A minibinder against a bacterial Aha1-like domain

The target was a bacterial Activator of Hsp90 ATPase homologue 1/2-like C-terminal domain-containing protein: MTAPTLDSPRDTWDIDREIVLTRVYDHPIERVFAAWTEPEAITSWFSPAGFTCETLDCDIREGGLWRFVYNGPDGTRWGNRIFFLSIDPPRRLVMDHGSDTDDDPNRFRVTVTFDAQSNGKTVVSLRQLHPTTAQRDGAIGFGAVEIGNTTMDGLARYLDG

The starting design was a 63-residue minibinder: MKTIEFSHREFVVEVVYEDDDELDDVTVHVYTEDGKEIPEFSRRLRERILEQFAVIREALEDR

The two are predicted to dock like this:
Amino acid sequence: MTAPTLDSPRDTWDIDREIVLTRVYDHPIERVFAAWTEPEAITSWFSPAGFTCETLDCDIREGGLWRFVYNGPDGTRWGNRIFFLSIDPPRRLVMDHGSDTDDDPNRFRVTVTFDAQSNGKTVVSLRQLHPTTAQRDGAIGFGAVEIGNTTMDGLARYLDG
Amino acid sequence: MKTIEFSHREFVVEVVYEDDDELDDVTVHVYTEDGKEIPEFSRRLRERILEQFAVIREALEDR
Repeated sequence: MTAPTLDSPRDTWDIDREIVLTRVYDHPIERVFAAWTEPEAITSWFSPAGFTCETLDCDIREGGLWRFVYNGPDGTRWGNRIFFLSIDPPRRLVMDHGSDTDDDPNRFRVTVTFDAQSNGKTVVSLRQLHPTTAQRDGAIGFGAVEIGNTTMDGLARYLDG
Repeated sequence: MKTIEFSHREFVVEVVYEDDDELDDVTVHVYTEDGKEIPEFSRRLRERILEQFAVIREALEDR
């Protein structure tokens, strides 16, 4: 079998464990991709609306990590840790995202894909794959879709700026 | 005839449509990254693909 079918058992449980966020940016693919992989860029825009981002350690390369804190509007601090698993310019970025703890069972895989369109715009798809369906559903209940969408809107503002 | 291409997981998706097509009427092609077409896929995957397509189409039509 040279390729799996999309109806394989893996595909069924994968669909139930994912959140997919999609945006179209009025910018060329190389610029949009660079905004995710240049430290000065991603550390400035990658936060939900109303939060600030404080970087503790940042090494954006395959096998590297980014440790940061989101500071909420009420003063709550959320420690975050992202591992960069694959960086394939200009089309794909794979990360592992969770809290800034060594044993967070809620870590999720993030795959970001970038697709240039004939009109010069770029489609970005951000796929979060959670460890179980219950954890995906819990993230949705916590507002992960809304949180993620405000973060991707922030990318548009960064690119436009 | 218009075409939108985007990535979904490890697959490349191509949607072929006319401006007045309902979502159920569009043609969806799915390829592996090495270009091999996958001829059959689940209704659930088609629905996920069309959710992404709807967002993309709306954004492209706004300019």

The site was an exposed stretch of the target's sheet, including V20, T22, V24, V123 and S125, with a short helix around I15 and D16 beside it. The binder laid its helix across this surface, while its first strand ran alongside target residues T113 to Q117. All structures and binding changes here were computed by a prediction model, with nothing measured at the bench. Each mutant was built on the best design so far, called the reference, and compared with it.

The first mutant changed V to L at position 55 and R to D at position 63. Binder V55 had rested on target T22, and R63 had grazed K121. Predicted affinity was unchanged. D63 formed a salt bridge with K121 while L55 lost hold of T22, so the effects may have cancelled, or both been small.

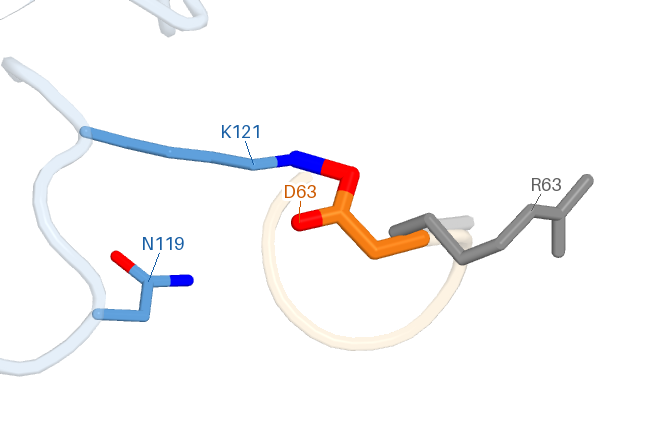
R to D at position 63 near target N119 and K121, with the old side chain gray, the new one orange and target residues blue. These views use one predicted model apiece and draw its polar contacts as dashes; only those that persist from model to model count as bonds in the text.

Next came L to E at position 45 and R to Q at position 48. Both old residues had leaned on target I15, with L45 also reaching L6 and R48 lying near the like-charged R136. The pair was predicted to bind about as well as the reference. E45 met target W13, and Q48 hydrogen-bonded to W13 while touching I15 and V20, which perhaps replaced what was lost.

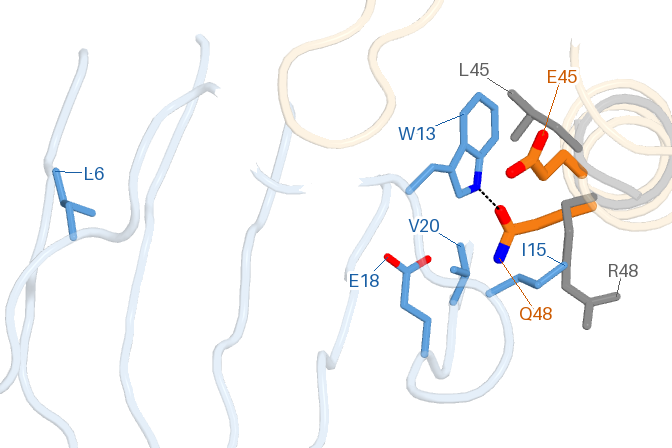
L to E at position 45 and R to Q at position 48, with target L6, W13, I15, E18 and V20.

E to D at position 33 shortened a loop residue that had formed a salt bridge with target R92. There was no predicted gain or loss. The aspartate did not keep the bridge, suggesting that this ion pair contributed little.

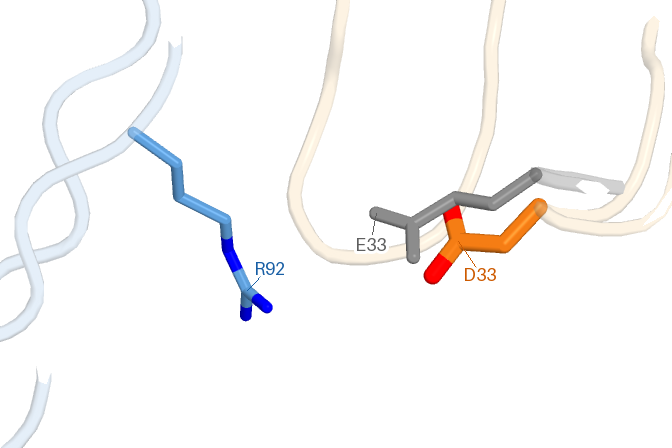
E to D at position 33, with target R92.

E to D at position 40 was paired with F to W at position 41. In this loop, only F41 had reached the target, brushing D7. Predicted binding held level. Neither new residue made a lasting contact, so the larger ring apparently found nothing to cover.

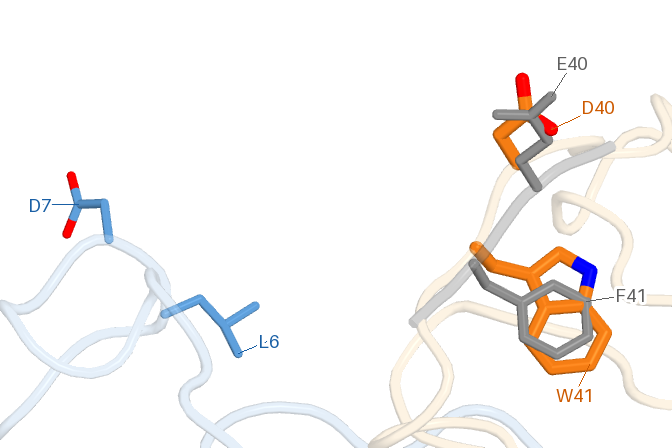
E to D at position 40 and F to W at position 41, with target L6 and D7.

V to A at position 30 trimmed a strand residue that had sat against target L6. Predicted affinity stayed where it was. The alanine fell short of L6, so that hydrophobic contact seemed dispensable.

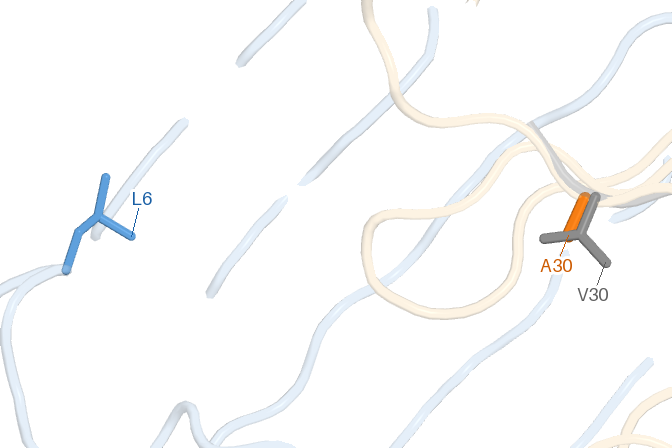
V to A at position 30, with target L6.

Two helix mutations followed, R to I at position 44 and V to K at position 55. R44 had lain against target I15 and paired with D16, while V55 touched T22. This mutant was predicted to bind worse. The model could not place it reliably, leaving no new contacts to interpret. Isoleucine cannot form the salt bridge and lysine adds a charge beside T22, so either could have been responsible.

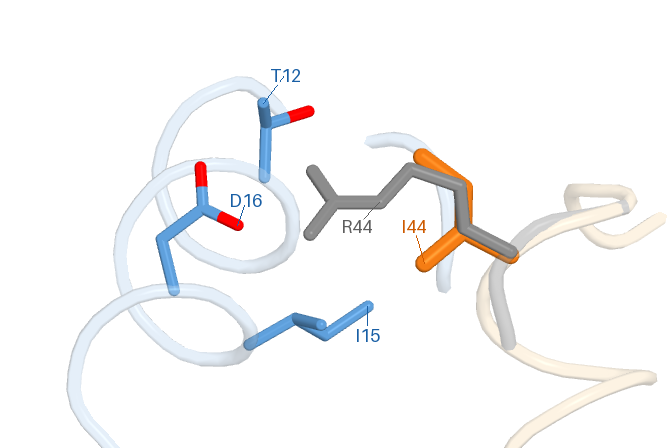
R to I at position 44, overlaid on the reference's pose, with target T12, I15 and D16.

Toward the binder's end, L to W at position 60 came with R to H at position 63. L60 had skimmed target V24, N119 and K121, and R63 had skimmed K121. The prediction was essentially the same. W60 settled against Q117 and N119 and H63 made no regular contact, so this edge appeared to accept bulk without rewarding it.

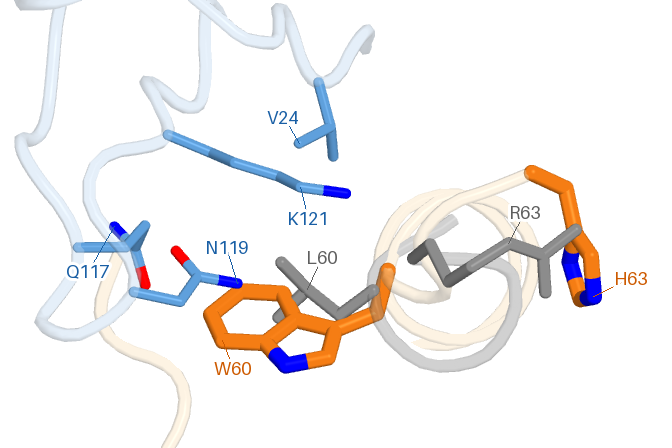
L to W at position 60 and R to H at position 63, with target V24, Q117, N119 and K121.

V to K at position 55 was then made alone, replacing the valine against target T22. Predicted affinity was lower, and again the binding position was uncertain. The lysine was therefore enough to do harm, leaving the role of R44 unresolved. Since leucine had been tolerated without touching T22, the likelier problem was the long, charged side chain itself.

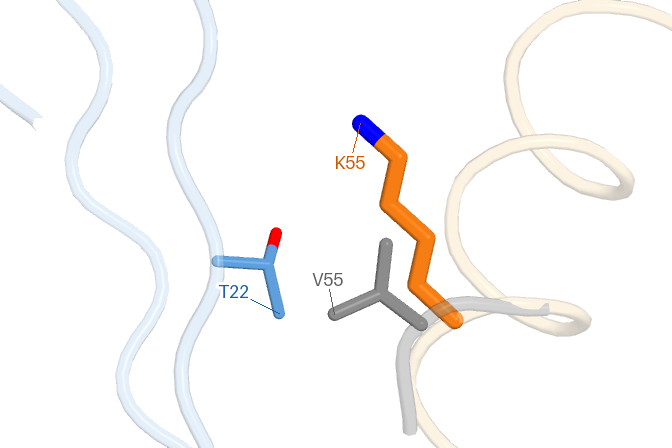
V to K at position 55, with target T22.

The next mutant combined F to Y at position 6 with E to Q at position 10. F6 had lightly touched target D115 and V123, and E10 had no settled partner. Predicted binding did not shift. Y6 lay against D115 and Q10 grazed target R10, but neither added a hydrogen bond.

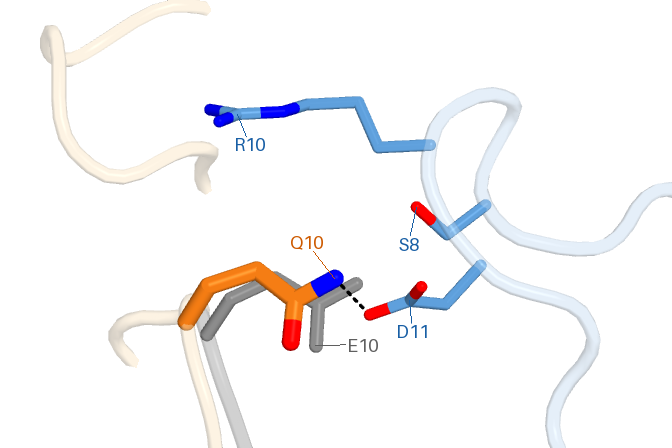
E to Q at position 10, with target S8, R10 and D11.

E to P at position 5 was made together with E to Q at position 47. The backbone of E5 had hydrogen-bonded to target Q117, while E47 stood clear of the target. The result was a predicted gain, and this mutant became the reference. P5 kept the backbone bond, Q47 remained out of contact, and binder R48 no longer sat near target R136. Proline may have stiffened the strand, or shedding two negative charges may have suited a site rich in acidic residues, but the mutations were not separated.

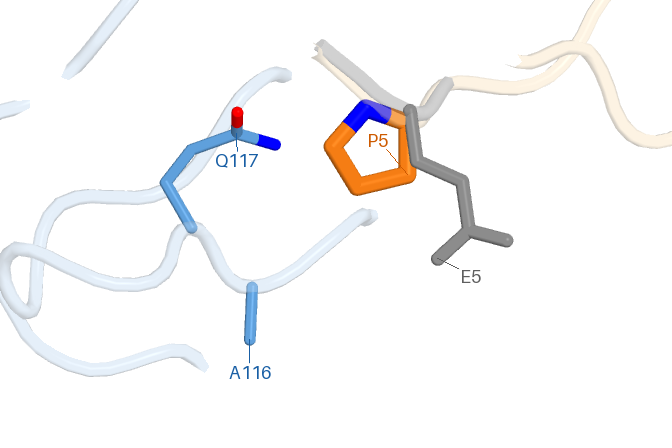
E to P at position 5, with target A116 and Q117.

H to A at position 8 replaced a histidine that had only brushed target E18. Predicted affinity was higher, and the mutation was carried forward. The alanine made no persistent contact, so no new interaction explained the gain. Possibly the smaller side chain let its neighbours settle more closely.

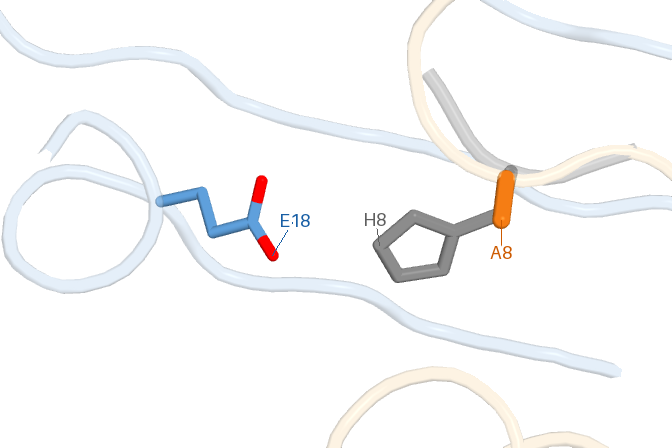
H to A at position 8, with target E18.

F to Y at position 6 returned by itself, with F6 now resting on target D115. It was predicted to bind worse. Y6 still met D115, and binder R9, F11 and L45 picked up contacts around target T12 and W13, none of which explained the loss. Tyrosine had been neutral alongside Q10 in the starting design, so its effect apparently depended on the surrounding sequence.

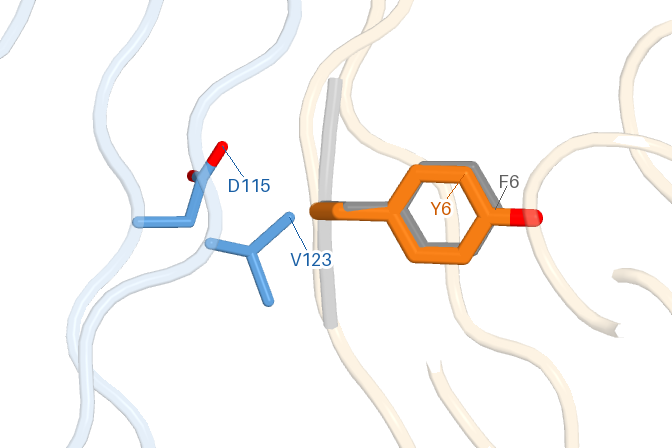
F to Y at position 6, with target D115 and V123.

P to E at position 5 was then combined with V to F at position 12. P5 had both lain against target Q117 and bonded to it through the backbone, whereas V12 had no regular partner. This gave a predicted loss. E5 kept the bond but lost the packing, and F12 just reached D115. That fitted a useful role for proline, though the bulky phenylalanine could also have been at fault.

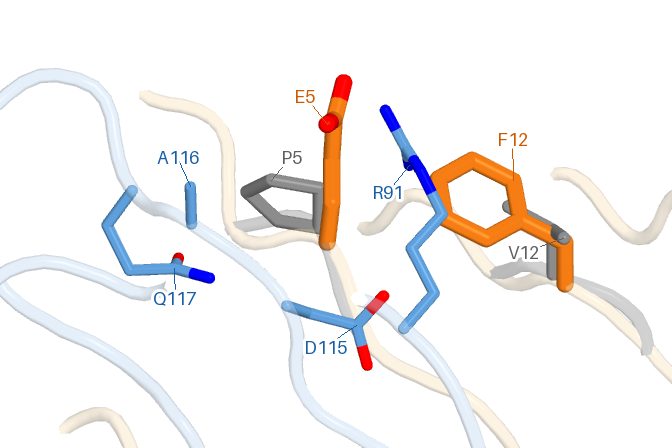
P to E at position 5 and V to F at position 12, with target R91, D115, A116 and Q117.

S to T at position 7 came with Y to F at position 31. S7 had touched target T113 and hydrogen-bonded to D115 through both backbone and side chain, while Y31 was out of contact. The mutant was predicted to bind better and took over as the reference. T7 kept all of the serine's interactions, and F31 stayed off the target. Threonine favors strands and may have steadied this one, although an effect of F31 on the binder's fold could not be excluded.

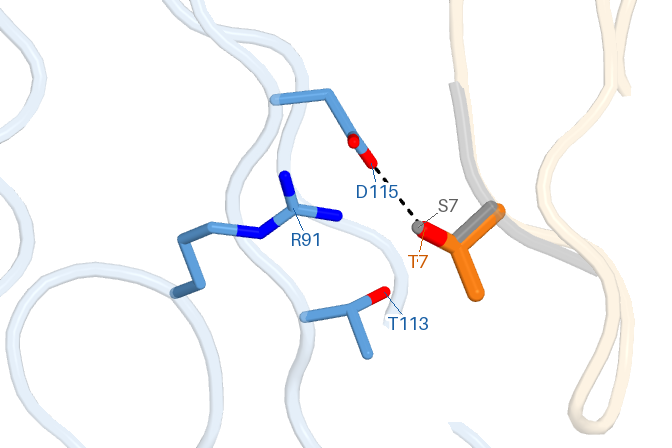
S to T at position 7, with target R91, T113 and D115.

R to G at position 9 removed an arginine that had paired with target D14 and lain against the like-charged R127. Predicted affinity was much the same. The binder shifted, with G9 grazing W13 and R127 and binder F11 meeting W13. Losing an attraction and a repulsion together may have evened out.

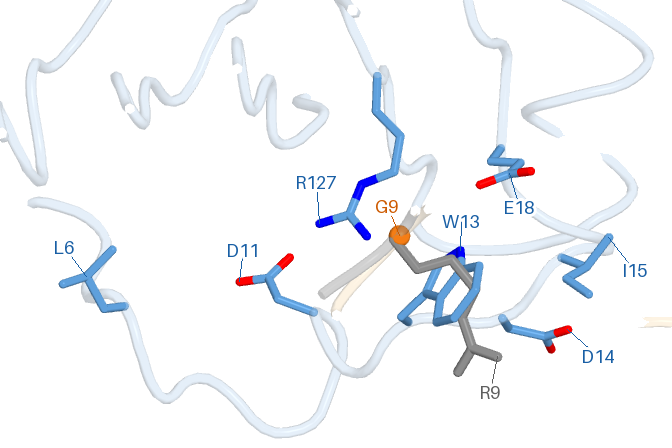
R to G at position 9, with target W13, D14 and R127 among the residues drawn.

T to V at position 7 was paired with R to A at position 9. T7 had held target T113 and D115, and R9 had contacted D14 and R127. Predicted affinity was lower. The binder moved, V7 touched T113 and R127 but lost both hydrogen bonds to D115, and A9 met W13 and made a backbone bond to R127. Valine has threonine's shape without its hydroxyl, and glycine had been tolerated at position 9, so the missing hydroxyl was the likelier cause, though it was not tested alone.

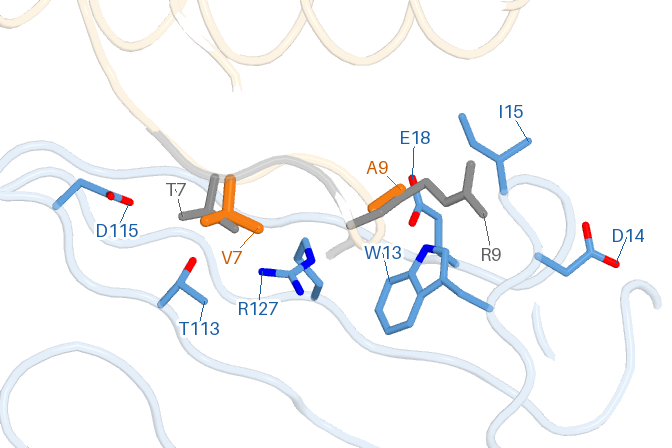
T to V at position 7 and R to A at position 9, with target W13, D14, T113, D115 and R127.

P to E at position 39 altered a loop residue that lay away from the target. Predicted binding was unaffected. The glutamate found no partner either, as might be expected so far from the interface.

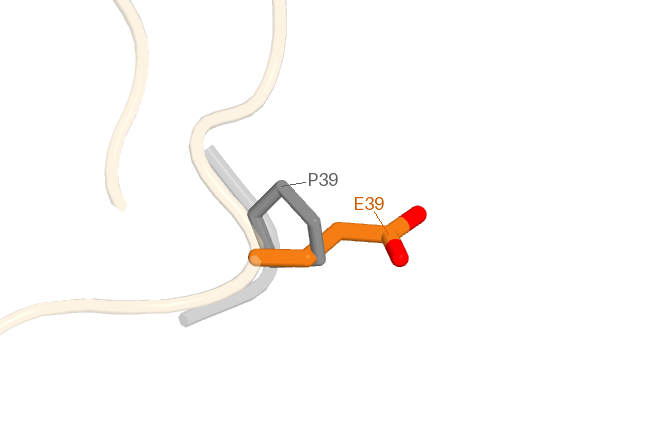
P to E at position 39, with no target residue near enough to draw.

The best design overall carried P5, T7, A8, F31 and Q47, and was predicted to bind far better than the start, with a confidently modelled interface: MKTIPFTAREFVVEVVYEDDDELDDVTVHVFTEDGKEIPEFSRRLRQRILEQFAVIREALEDR

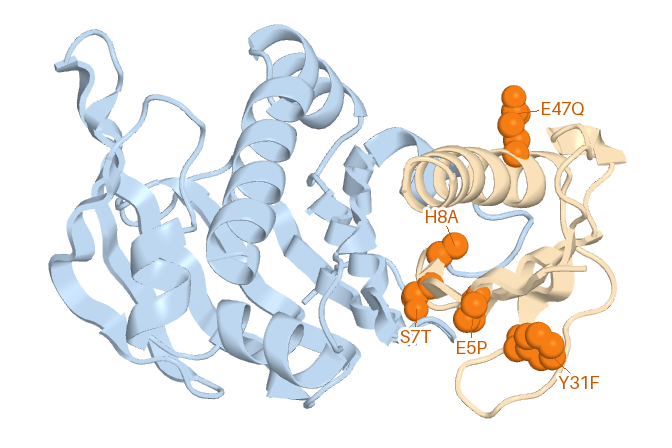
The final complex, with the target pale blue, the binder pale orange and the side chains that differ from the start as orange spheres.

For this target, the predictions favored a binder strand hydrogen-bonded to target D115 and Q117, with proline at binder position 5, phenylalanine at 6, a hydroxyl-bearing threonine at 7 and a small residue at 8. Every retained change at the interface fell in this strand, though only the alanine's benefit was isolated.

On the binder's helix, the final model used V55, I56, A59 and L60 as nonpolar cover for target T22, V24 and V123. Binder Q52 hydrogen-bonded to target T22 and S125, and binder R44 and R48 paired with target D16 and E18. Several of these positions were never varied, and R48 was replaceable in an early mutant, so the model suggested their importance without establishing it. The predictions argued against lysine at 55, tyrosine at 6 in the improved strand and, less directly, losing the hydroxyl at 7. Changes in the binder's loops and at its far end brought no predicted gain, even when they added a salt bridge.